# Fitting a nanobody to an HxlR-type helix-turn-helix protein

A surface that mixes nonpolar and charged side chains poses two problems at once: a binder must cover the greasy parts closely while leaving each charge with water or a partner. Our target, an HTH hxlR-type domain-containing protein from Alphaproteobacteria, presents such a surface.

Target sequence: MIIQESSETPGISLDPATCPVRHVLDGVSDKWSILVMAALHLSARRFSELRRDIPDLSQKVLTQTLRKLERDGLIERIVTPTAPPRVDYLLRPLGQSLFARFSPLATWAIEHRAEIDAARSMYDARK

Starting nanobody: EVQLVESGGGLVQAGGSLGLSCSASGLTLSLAFTGWYRQAPGKQREFVARIPVDGITEYADTVKGRFTISRDNAKNTVYLQMNSLKPEDTAVYYCSSEPLFGPSYWGQGTLVTVSS

Structure prediction before any mutation:
Amino acid sequence: MIIQESSETPGISLDPATCPVRHVLDGVSDKWSILVMAALHLSARRFSELRRDIPDLSQKVLTQTLRKLERDGLIERIVTPTAPPRVDYLLRPLGQSLFARFSPLATWAIEHRAEIDAARSMYDARK
Amino acid sequence: EVQLVESGGGLVQAGGSLGLSCSASGLTLSLAFTGWYRQAPGKQREFVARIPVDGITEYADTVKGRFTISRDNAKNTVYLQMNSLKPEDTAVYYCSSEPLFGPSYWGQGTLVTVSS
Repeated sequence: MIIQESSETPGISLDPATCPVRHVLDGVSDKWSILVMAALHLSARRFSELRRDIPDLSQKVLTQTLRKLERDGLIERIVTPTAPPRVDYLLRPLGQSLFARFSPLATWAIEHRAEIDAARSMYDARK
Repeated sequence: EVQLVESGGGLVQAGGSLGLSCSASGLTLSLAFTGWYRQAPGKQREFVARIPVDGITEYADTVKGRFTISRDNAKNTVYLQMNSLKPEDTAVYYCSSEPLFGPSYWGQGTLVTVSS
């Protein structure tokens, strides 16, 4: 039996919720979170503009992604009280910092894509 | 449908300058790694320059200091400014774009000829 300790008592934590890496990565490691942060890194965008920027992202998934990123403090939802209300999303400084960590990984993927594709083709040809 | 259309190619004297552009439709270049490759007759296609999503540009050693890549997100266009051109820069220049989590796309190419 693994015993969970409080944050005020140093010790071994076996609760996944207290693992900083897992806690953060659960919120931001998926394709859609990365794409939304990429779309927002230069300017605020409306929901419809994000749909246009990422056309294979469904409305349901975009809504879920935006709520998750907002909950994590990575984006801000801004409501302007017009008729109908105008809603914009922007990438907060924390989100900008996190997105900057993904860019080198994406560069690595591009540099090694041909090698990875070759390996996949060899694997898929096996019976 | 995704299209990348290069323009600006042509004939230029050695030491001269030329600007290329790559306009995209069906693809948002601010969400992609976009760059230029070139292929001289009888040679393999080689990397020239790339502008990643974060805007931190990369260049082949053979063009560093002479070529500048840039992106205009409002126009959905990537540019290659080529200065101090040499006959060795003669090639077909291809725009290539690799969206995050998507396939690679290629333009049809634009010919650059640098005469002595």

Every structure and binding outcome here comes from prediction, not from measurement. Numbering runs sequentially along each chain, without an antibody scheme. Each round is compared with the baseline, the best design so far.

## Round 1: leucine 31 to asparagine

Binder Leu31, in the CDR1 loop, rests against target Ala38, Ala39 and Asp53. With asparagine, predicted affinity falls sharply. No reliable pose emerges, but a polar amide probably suits the two alanine methyl groups poorly.

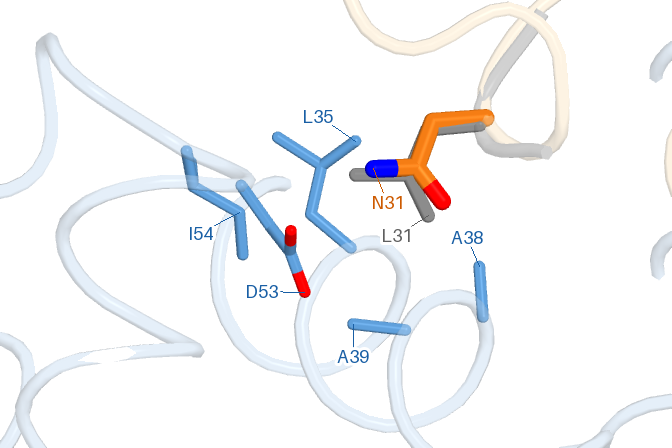
Leucine 31 (gray) to asparagine (orange), overlaid on the earlier pose, with target Ala38, Ala39 and Asp53 in blue. Each close-up shows one of several predicted models, with close polar atoms joined by dashes; the text follows the consensus of the predictions, so the two can differ.

## Round 2: leucine 31 to valine, arginine 50 to tyrosine, serine 104 to isoleucine

Binder Leu31 covers the alanine pair, Arg50 in CDR2 grazes target Glu111, and Ser104 in CDR3 hydrogen-bonds to target Arg113. With these replacements, the modelled complex seems far more loosely bound. Its geometry is uncertain; shorter reach at 31 and the missing serine hydroxyl could both contribute.

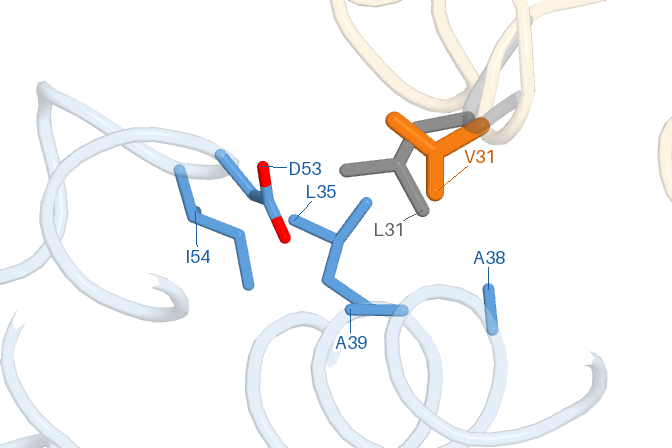
Leucine 31 to valine, overlaid on the earlier pose near target Ala38 and Ala39.

## Round 3: aspartate 54 to lysine

Binder Asp54, in CDR2, touches and hydrogen-bonds to target Ser103. The lysine variant is predicted to engage the target much less strongly than the baseline does. It cannot be placed confidently, perhaps because a long cation substitutes poorly for a short hydrogen-bond acceptor.

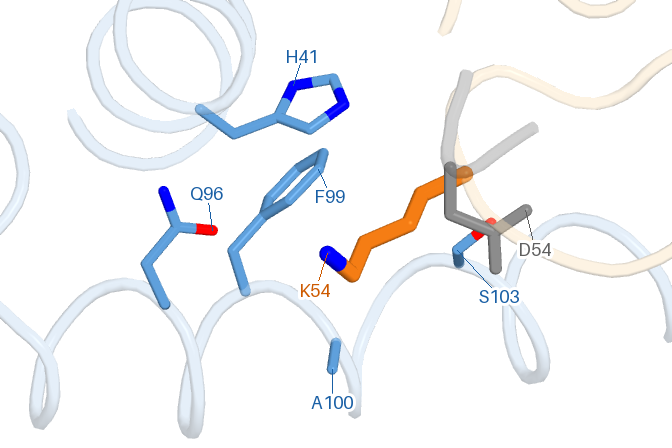
Aspartate 54 to lysine, near target His41, Phe99 and Ser103.

## Round 4: leucine 31 to arginine, phenylalanine 33 to isoleucine, serine 104 to glutamate

Binder Leu31 meets the alanines, Phe33 in CDR1 lies across target Ala106, Thr107 and Ile110, and Ser104 bonds to target Arg113. Introduce all three replacements and the result is a steep decline in predicted binding. No dependable pose remains. Arginine on a nonpolar patch is a plausible cause, but its effect is not isolated.

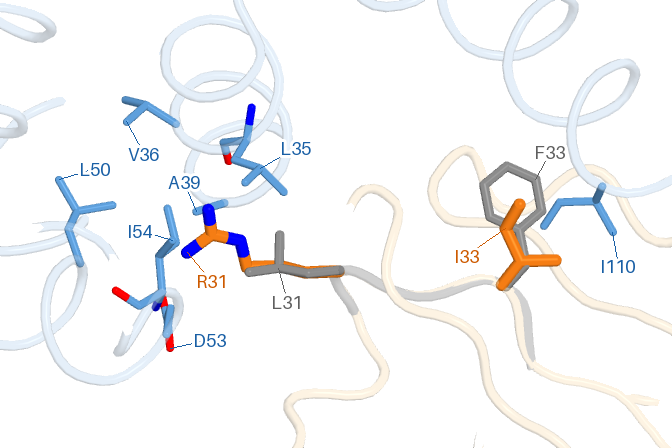
Leucine 31 to arginine and phenylalanine 33 to isoleucine, overlaid on the earlier pose near target Ala39, Asp53 and Ile110.

## Round 5: threonine 28 to isoleucine, leucine 31 to methionine, glycine 102 to leucine

Binder Thr28, in CDR1, brushes target Arg52 and Asp53; Leu31 covers the alanines; and Gly102, in CDR3, has no consistent partner. According to the model, binding moves far downward. Without a trustworthy pose, contacts cannot explain the loss.

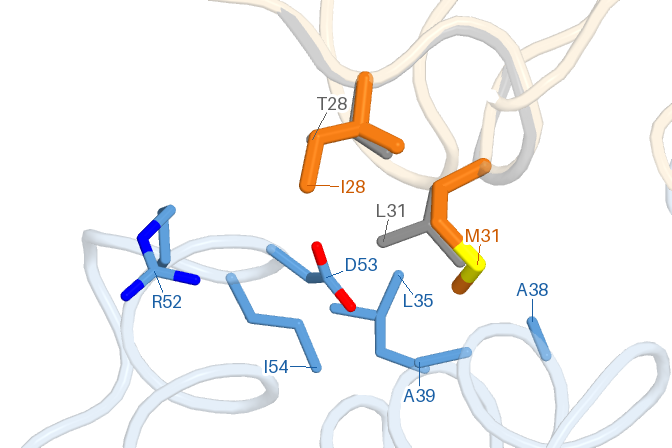
Leucine 31 to methionine and threonine 28 to isoleucine, overlaid on the earlier pose near target Ala39, Arg52 and Asp53.

## Round 6: leucine 31 to phenylalanine

An aromatic ring replaces the binder leucine lying against target Ala38, Ala39 and Asp53. Following this replacement, predicted binding is reduced. The pose is again uncertain, and the decline suggests that hydrophobicity alone is insufficient here.

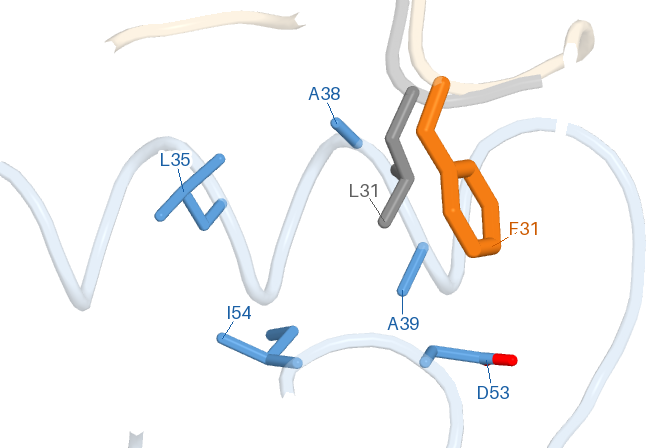
Leucine 31 to phenylalanine, near target Leu35, Ala38 and Ala39.

## Round 7: serine 30 to tyrosine

Binder Ser30, in CDR1, only skims target His41. With tyrosine, predicted affinity rises, and this variant becomes the baseline. Tyr30 lies against target Ala39, Arg45 and Asp53 and hydrogen-bonds to the last two. Tyrosine probably suits this boundary because its ring covers nonpolar surface while its hydroxyl can both donate and accept hydrogen bonds.

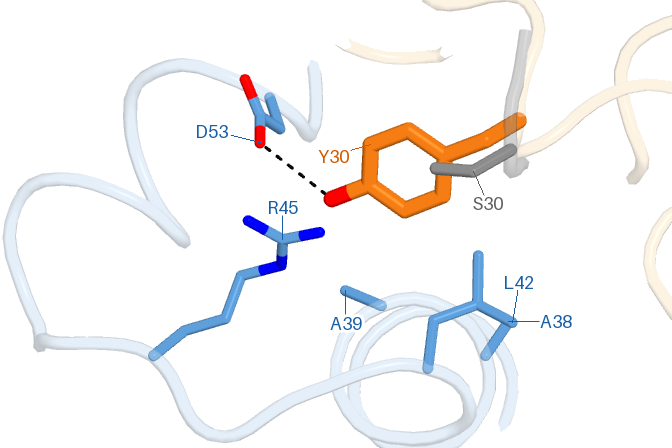
Serine 30 to tyrosine, near target Ala39, Arg45 and Asp53.

## Round 8: leucine 100 to glycine

Binder Leu100, in CDR3, nestles against target Leu35 and Phe102. With glycine, the modelled complex seems much more loosely bound. No convincing pose is found. Removing the side chain likely uncovers hydrophobic surface and makes the loop more flexible.

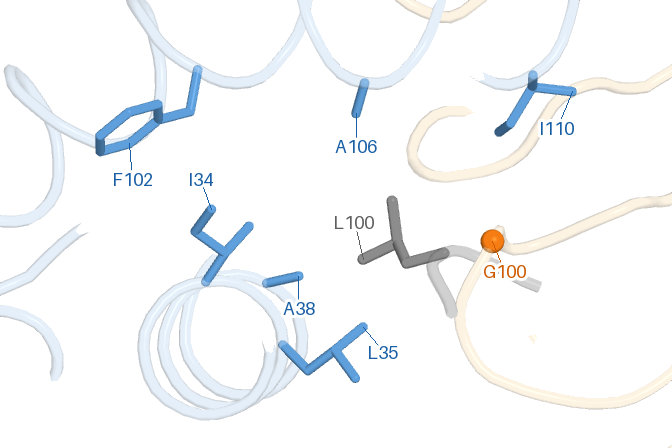
Leucine 100 to glycine, near target Leu35 and Phe102.

## Round 9: glutamate 58 to tyrosine

Binder Glu58, in CDR2, sits near another negative charge, target Glu111. The tyrosine variant is predicted to engage the target about as strongly as the baseline does, so Glu58 stays. Tyr58 contacts target Thr107 and removes the like-charge pairing, which water may already screen well.

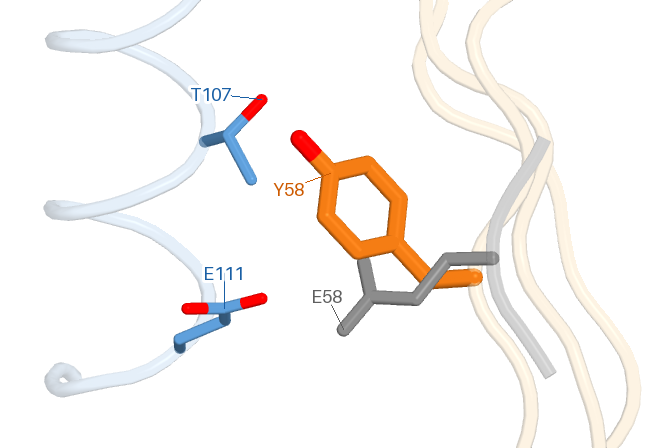
Glutamate 58 to tyrosine, near target Thr107 and Glu111.

## Round 10: phenylalanine 33 to leucine

Binder Phe33 spans target Ala106, Thr107 and Ile110. Introduce leucine and there is no appreciable shift in predicted binding; Phe33 is retained. Leu33 reaches only Ile110, but binder Leu31 gains contact with target Ile54, and binder Arg50 with target Glu111, which may compensate.

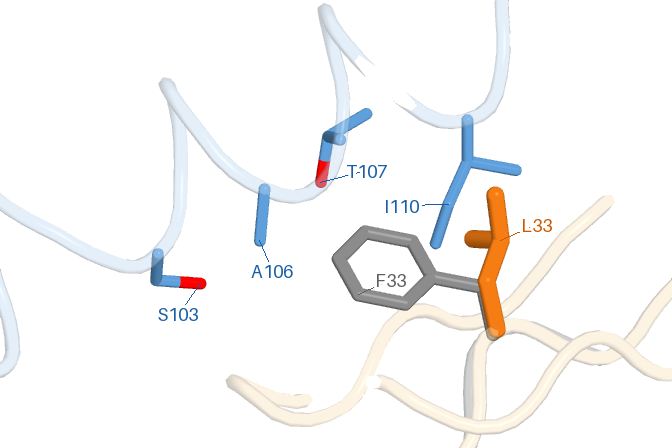
Phenylalanine 33 to leucine, near target Ala106, Thr107 and Ile110.

## Round 11: leucine 31 to isoleucine

Binder Leu31, still touching target Ala38, Ala39 and Asp53, gives way to its isomer. In the model, binding moves downward. Ile31 keeps both alanines but loses Asp53. Since the isomers differ in where they branch, shape appears to matter here.

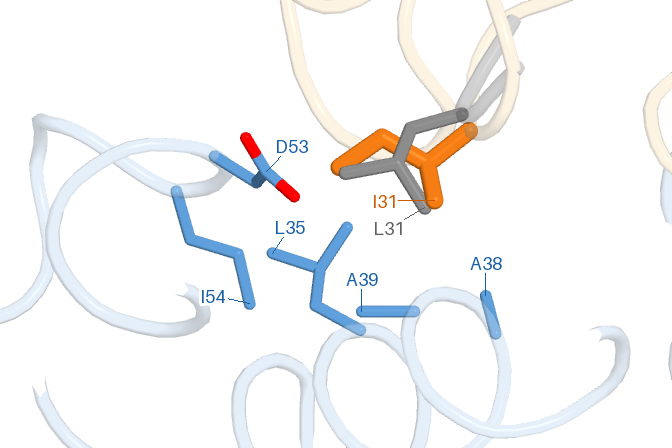
Leucine 31 to isoleucine, near target Ala38, Ala39 and Asp53.

## Round 12: phenylalanine 33 to glutamate, aspartate 54 to serine, leucine 100 to isoleucine

Binder Phe33 covers target Ala106, Thr107 and Ile110; Asp54 meets target Ser103; and Leu100 touches target Leu35 and Phe102. Following these replacements, computed binding is reduced.

Glu33 hydrogen-bonds to Thr107 and keeps Ile110, Ser54 only grazes target His41 and Ser103, and Ile100 loses Phe102. Thinner packing overall may outweigh the new contacts that binder Glu98 and the Gly102 backbone make with target Arg113.

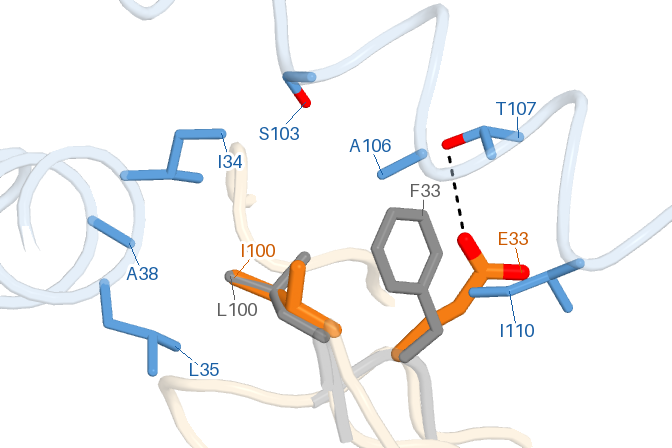
Phenylalanine 33 to glutamate and leucine 100 to isoleucine, near target Leu35, Thr107 and Ile110.

## Round 13: threonine 28 to arginine, valine 53 to isoleucine, serine 104 to glutamate

In the baseline, binder Thr28 touches target Asp53 and hydrogen-bonds to its backbone. Binder Val53, in CDR2, rests on target Phe99, and binder Ser104 bonds to target Arg113. With the three replacements, predicted affinity goes up, and all join Tyr30 in the baseline.

Arg28 forms a salt bridge with Asp53, Glu104 forms one with Arg113, and Ile53 stays on Phe99. Pairing complementary charges plausibly helps, although no single replacement can take the credit. Glu104 also appears in round 4, a reminder that a losing combination need not rule out each member.

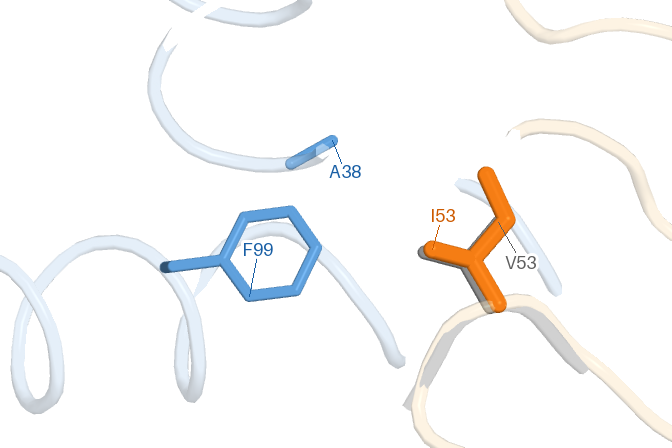
Valine 53 to isoleucine, near target Ala38 and Phe99.

## Round 14: isoleucine 53 to leucine

Binder Ile53 leans on target Phe99. With leucine, the modelled complex seems about as tightly bound, and Ile53 stays. Leu53 preserves the contact, while binder Tyr30 picks up target Leu42. Phe99 apparently accepts either branching pattern.

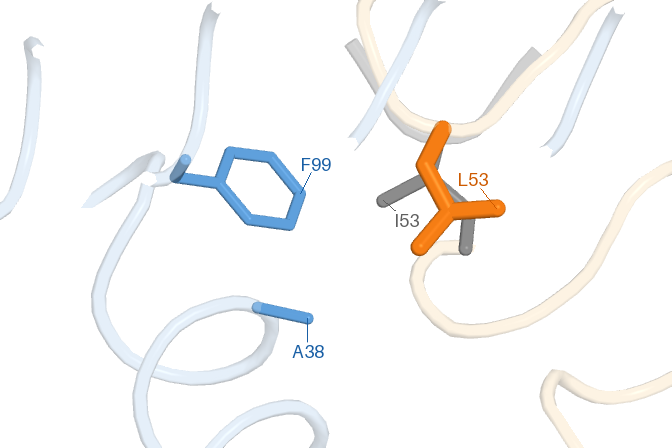
Isoleucine 53 to leucine, near target Ala38 and Phe99.

## Round 15: tyrosine 30 to glutamine, aspartate 54 to threonine, glutamate 58 to arginine

Binder Tyr30 engages target Ala39, Arg45 and Asp53; Asp54 bonds to target Ser103; and Glu58 lies near target Glu111. The triple variant is predicted to bind less strongly than the baseline does.

Gln30 instead touches target Leu42, Thr54 touches target Phe99, and Arg58 forms a salt bridge with Glu111. Binder Ile53 gains a backbone hydrogen bond to target His41, but binder Leu100 loses target Phe102, and binder Arg28 approaches the like-charged target Arg45. Together, the losses probably outweigh the new bonds.

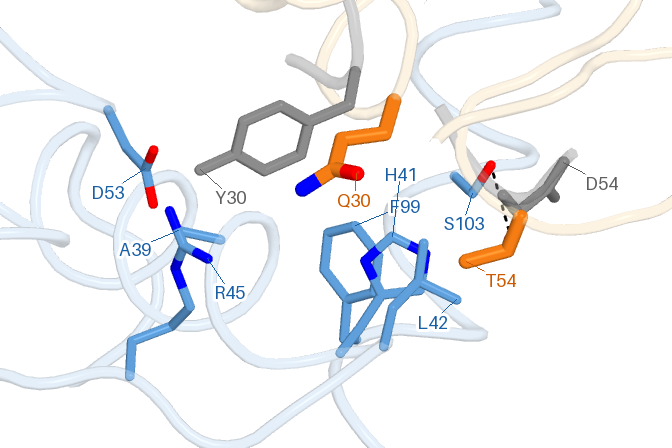
Tyrosine 30 to glutamine and aspartate 54 to threonine, near target Leu42, Arg45, Phe99 and Ser103.

## Round 16: leucine 100 to tyrosine

Binder Leu100 contacts target Leu35 and Phe102. Introduce tyrosine and the result is a large decline in predicted binding. Yet Tyr100 touches target Ile34, Leu35, Ala38, Phe99 and Ala106 and hydrogen-bonds to the Phe102 backbone. These contacts do not explain the decline; crowding or the cost of burying a hydroxyl might.

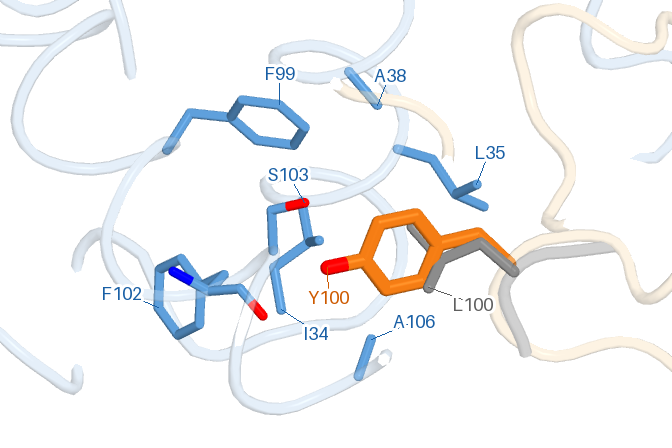
Leucine 100 to tyrosine, near target Ile34, Leu35, Phe99 and Phe102.

## Round 17: leucine 31 to tyrosine

Binder Leu31 sits against target Ala38, Ala39 and Asp53. According to the model, binding with tyrosine moves sharply downward. No credible pose results. As with phenylalanine, the ring is probably too bulky for this spot.

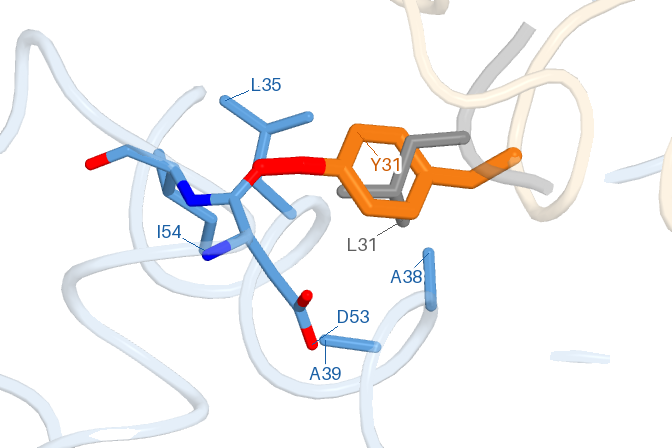
Leucine 31 to tyrosine, near target Ala38, Ala39 and Asp53.

## The resulting design

The best design is the round 13 variant, carrying threonine 28 to arginine, serine 30 to tyrosine, valine 53 to isoleucine and serine 104 to glutamate. Its predicted binding is far better than the starting nanobody's, and its interface is modelled with moderate confidence.

Final sequence: EVQLVESGGGLVQAGGSLGLSCSASGLRLYLAFTGWYRQAPGKQREFVARIPIDGITEYADTVKGRFTISRDNAKNTVYLQMNSLKPEDTAVYYCSSEPLFGPEYWGQGTLVTVSS

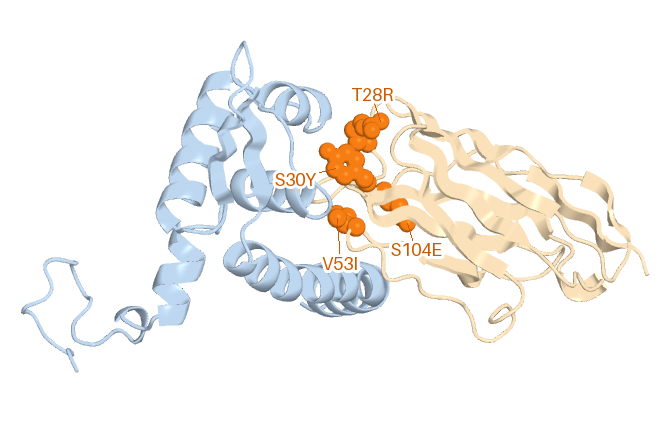
The final complex, with the target pale blue, the binder pale orange and side chains that differ from the start as orange spheres.

## What this target wants

The predictions favor a closely fitted nonpolar core: binder Leu31 on target Ala38 and Ala39, and binder Leu100 on target Leu35 and Phe102. Binder Phe101, never varied, adjoins target Lys31, Ile34 and Leu35. Other hydrophobic positions are more forgiving, with binder position 33 accepting phenylalanine or leucine and position 53 isoleucine or leucine.

Around that core, they favor complementary polar groups. Binder Tyr30, bonding to target Arg45 and Asp53, is the only gain traced to a single replacement. Binder Arg28 and Glu104, favored together with Ile53, pair with target Asp53 and Arg113, while binder Asp54 bonds to target Ser103. The final model adds salt bridges from binder Arg50 and Glu98 to target Glu111 and Arg113, respectively.

The predictions argue against lysine at binder position 54 and against shrinking, enlarging or rebranching either core leucine. At those two positions, fit appears to count for more than added contact.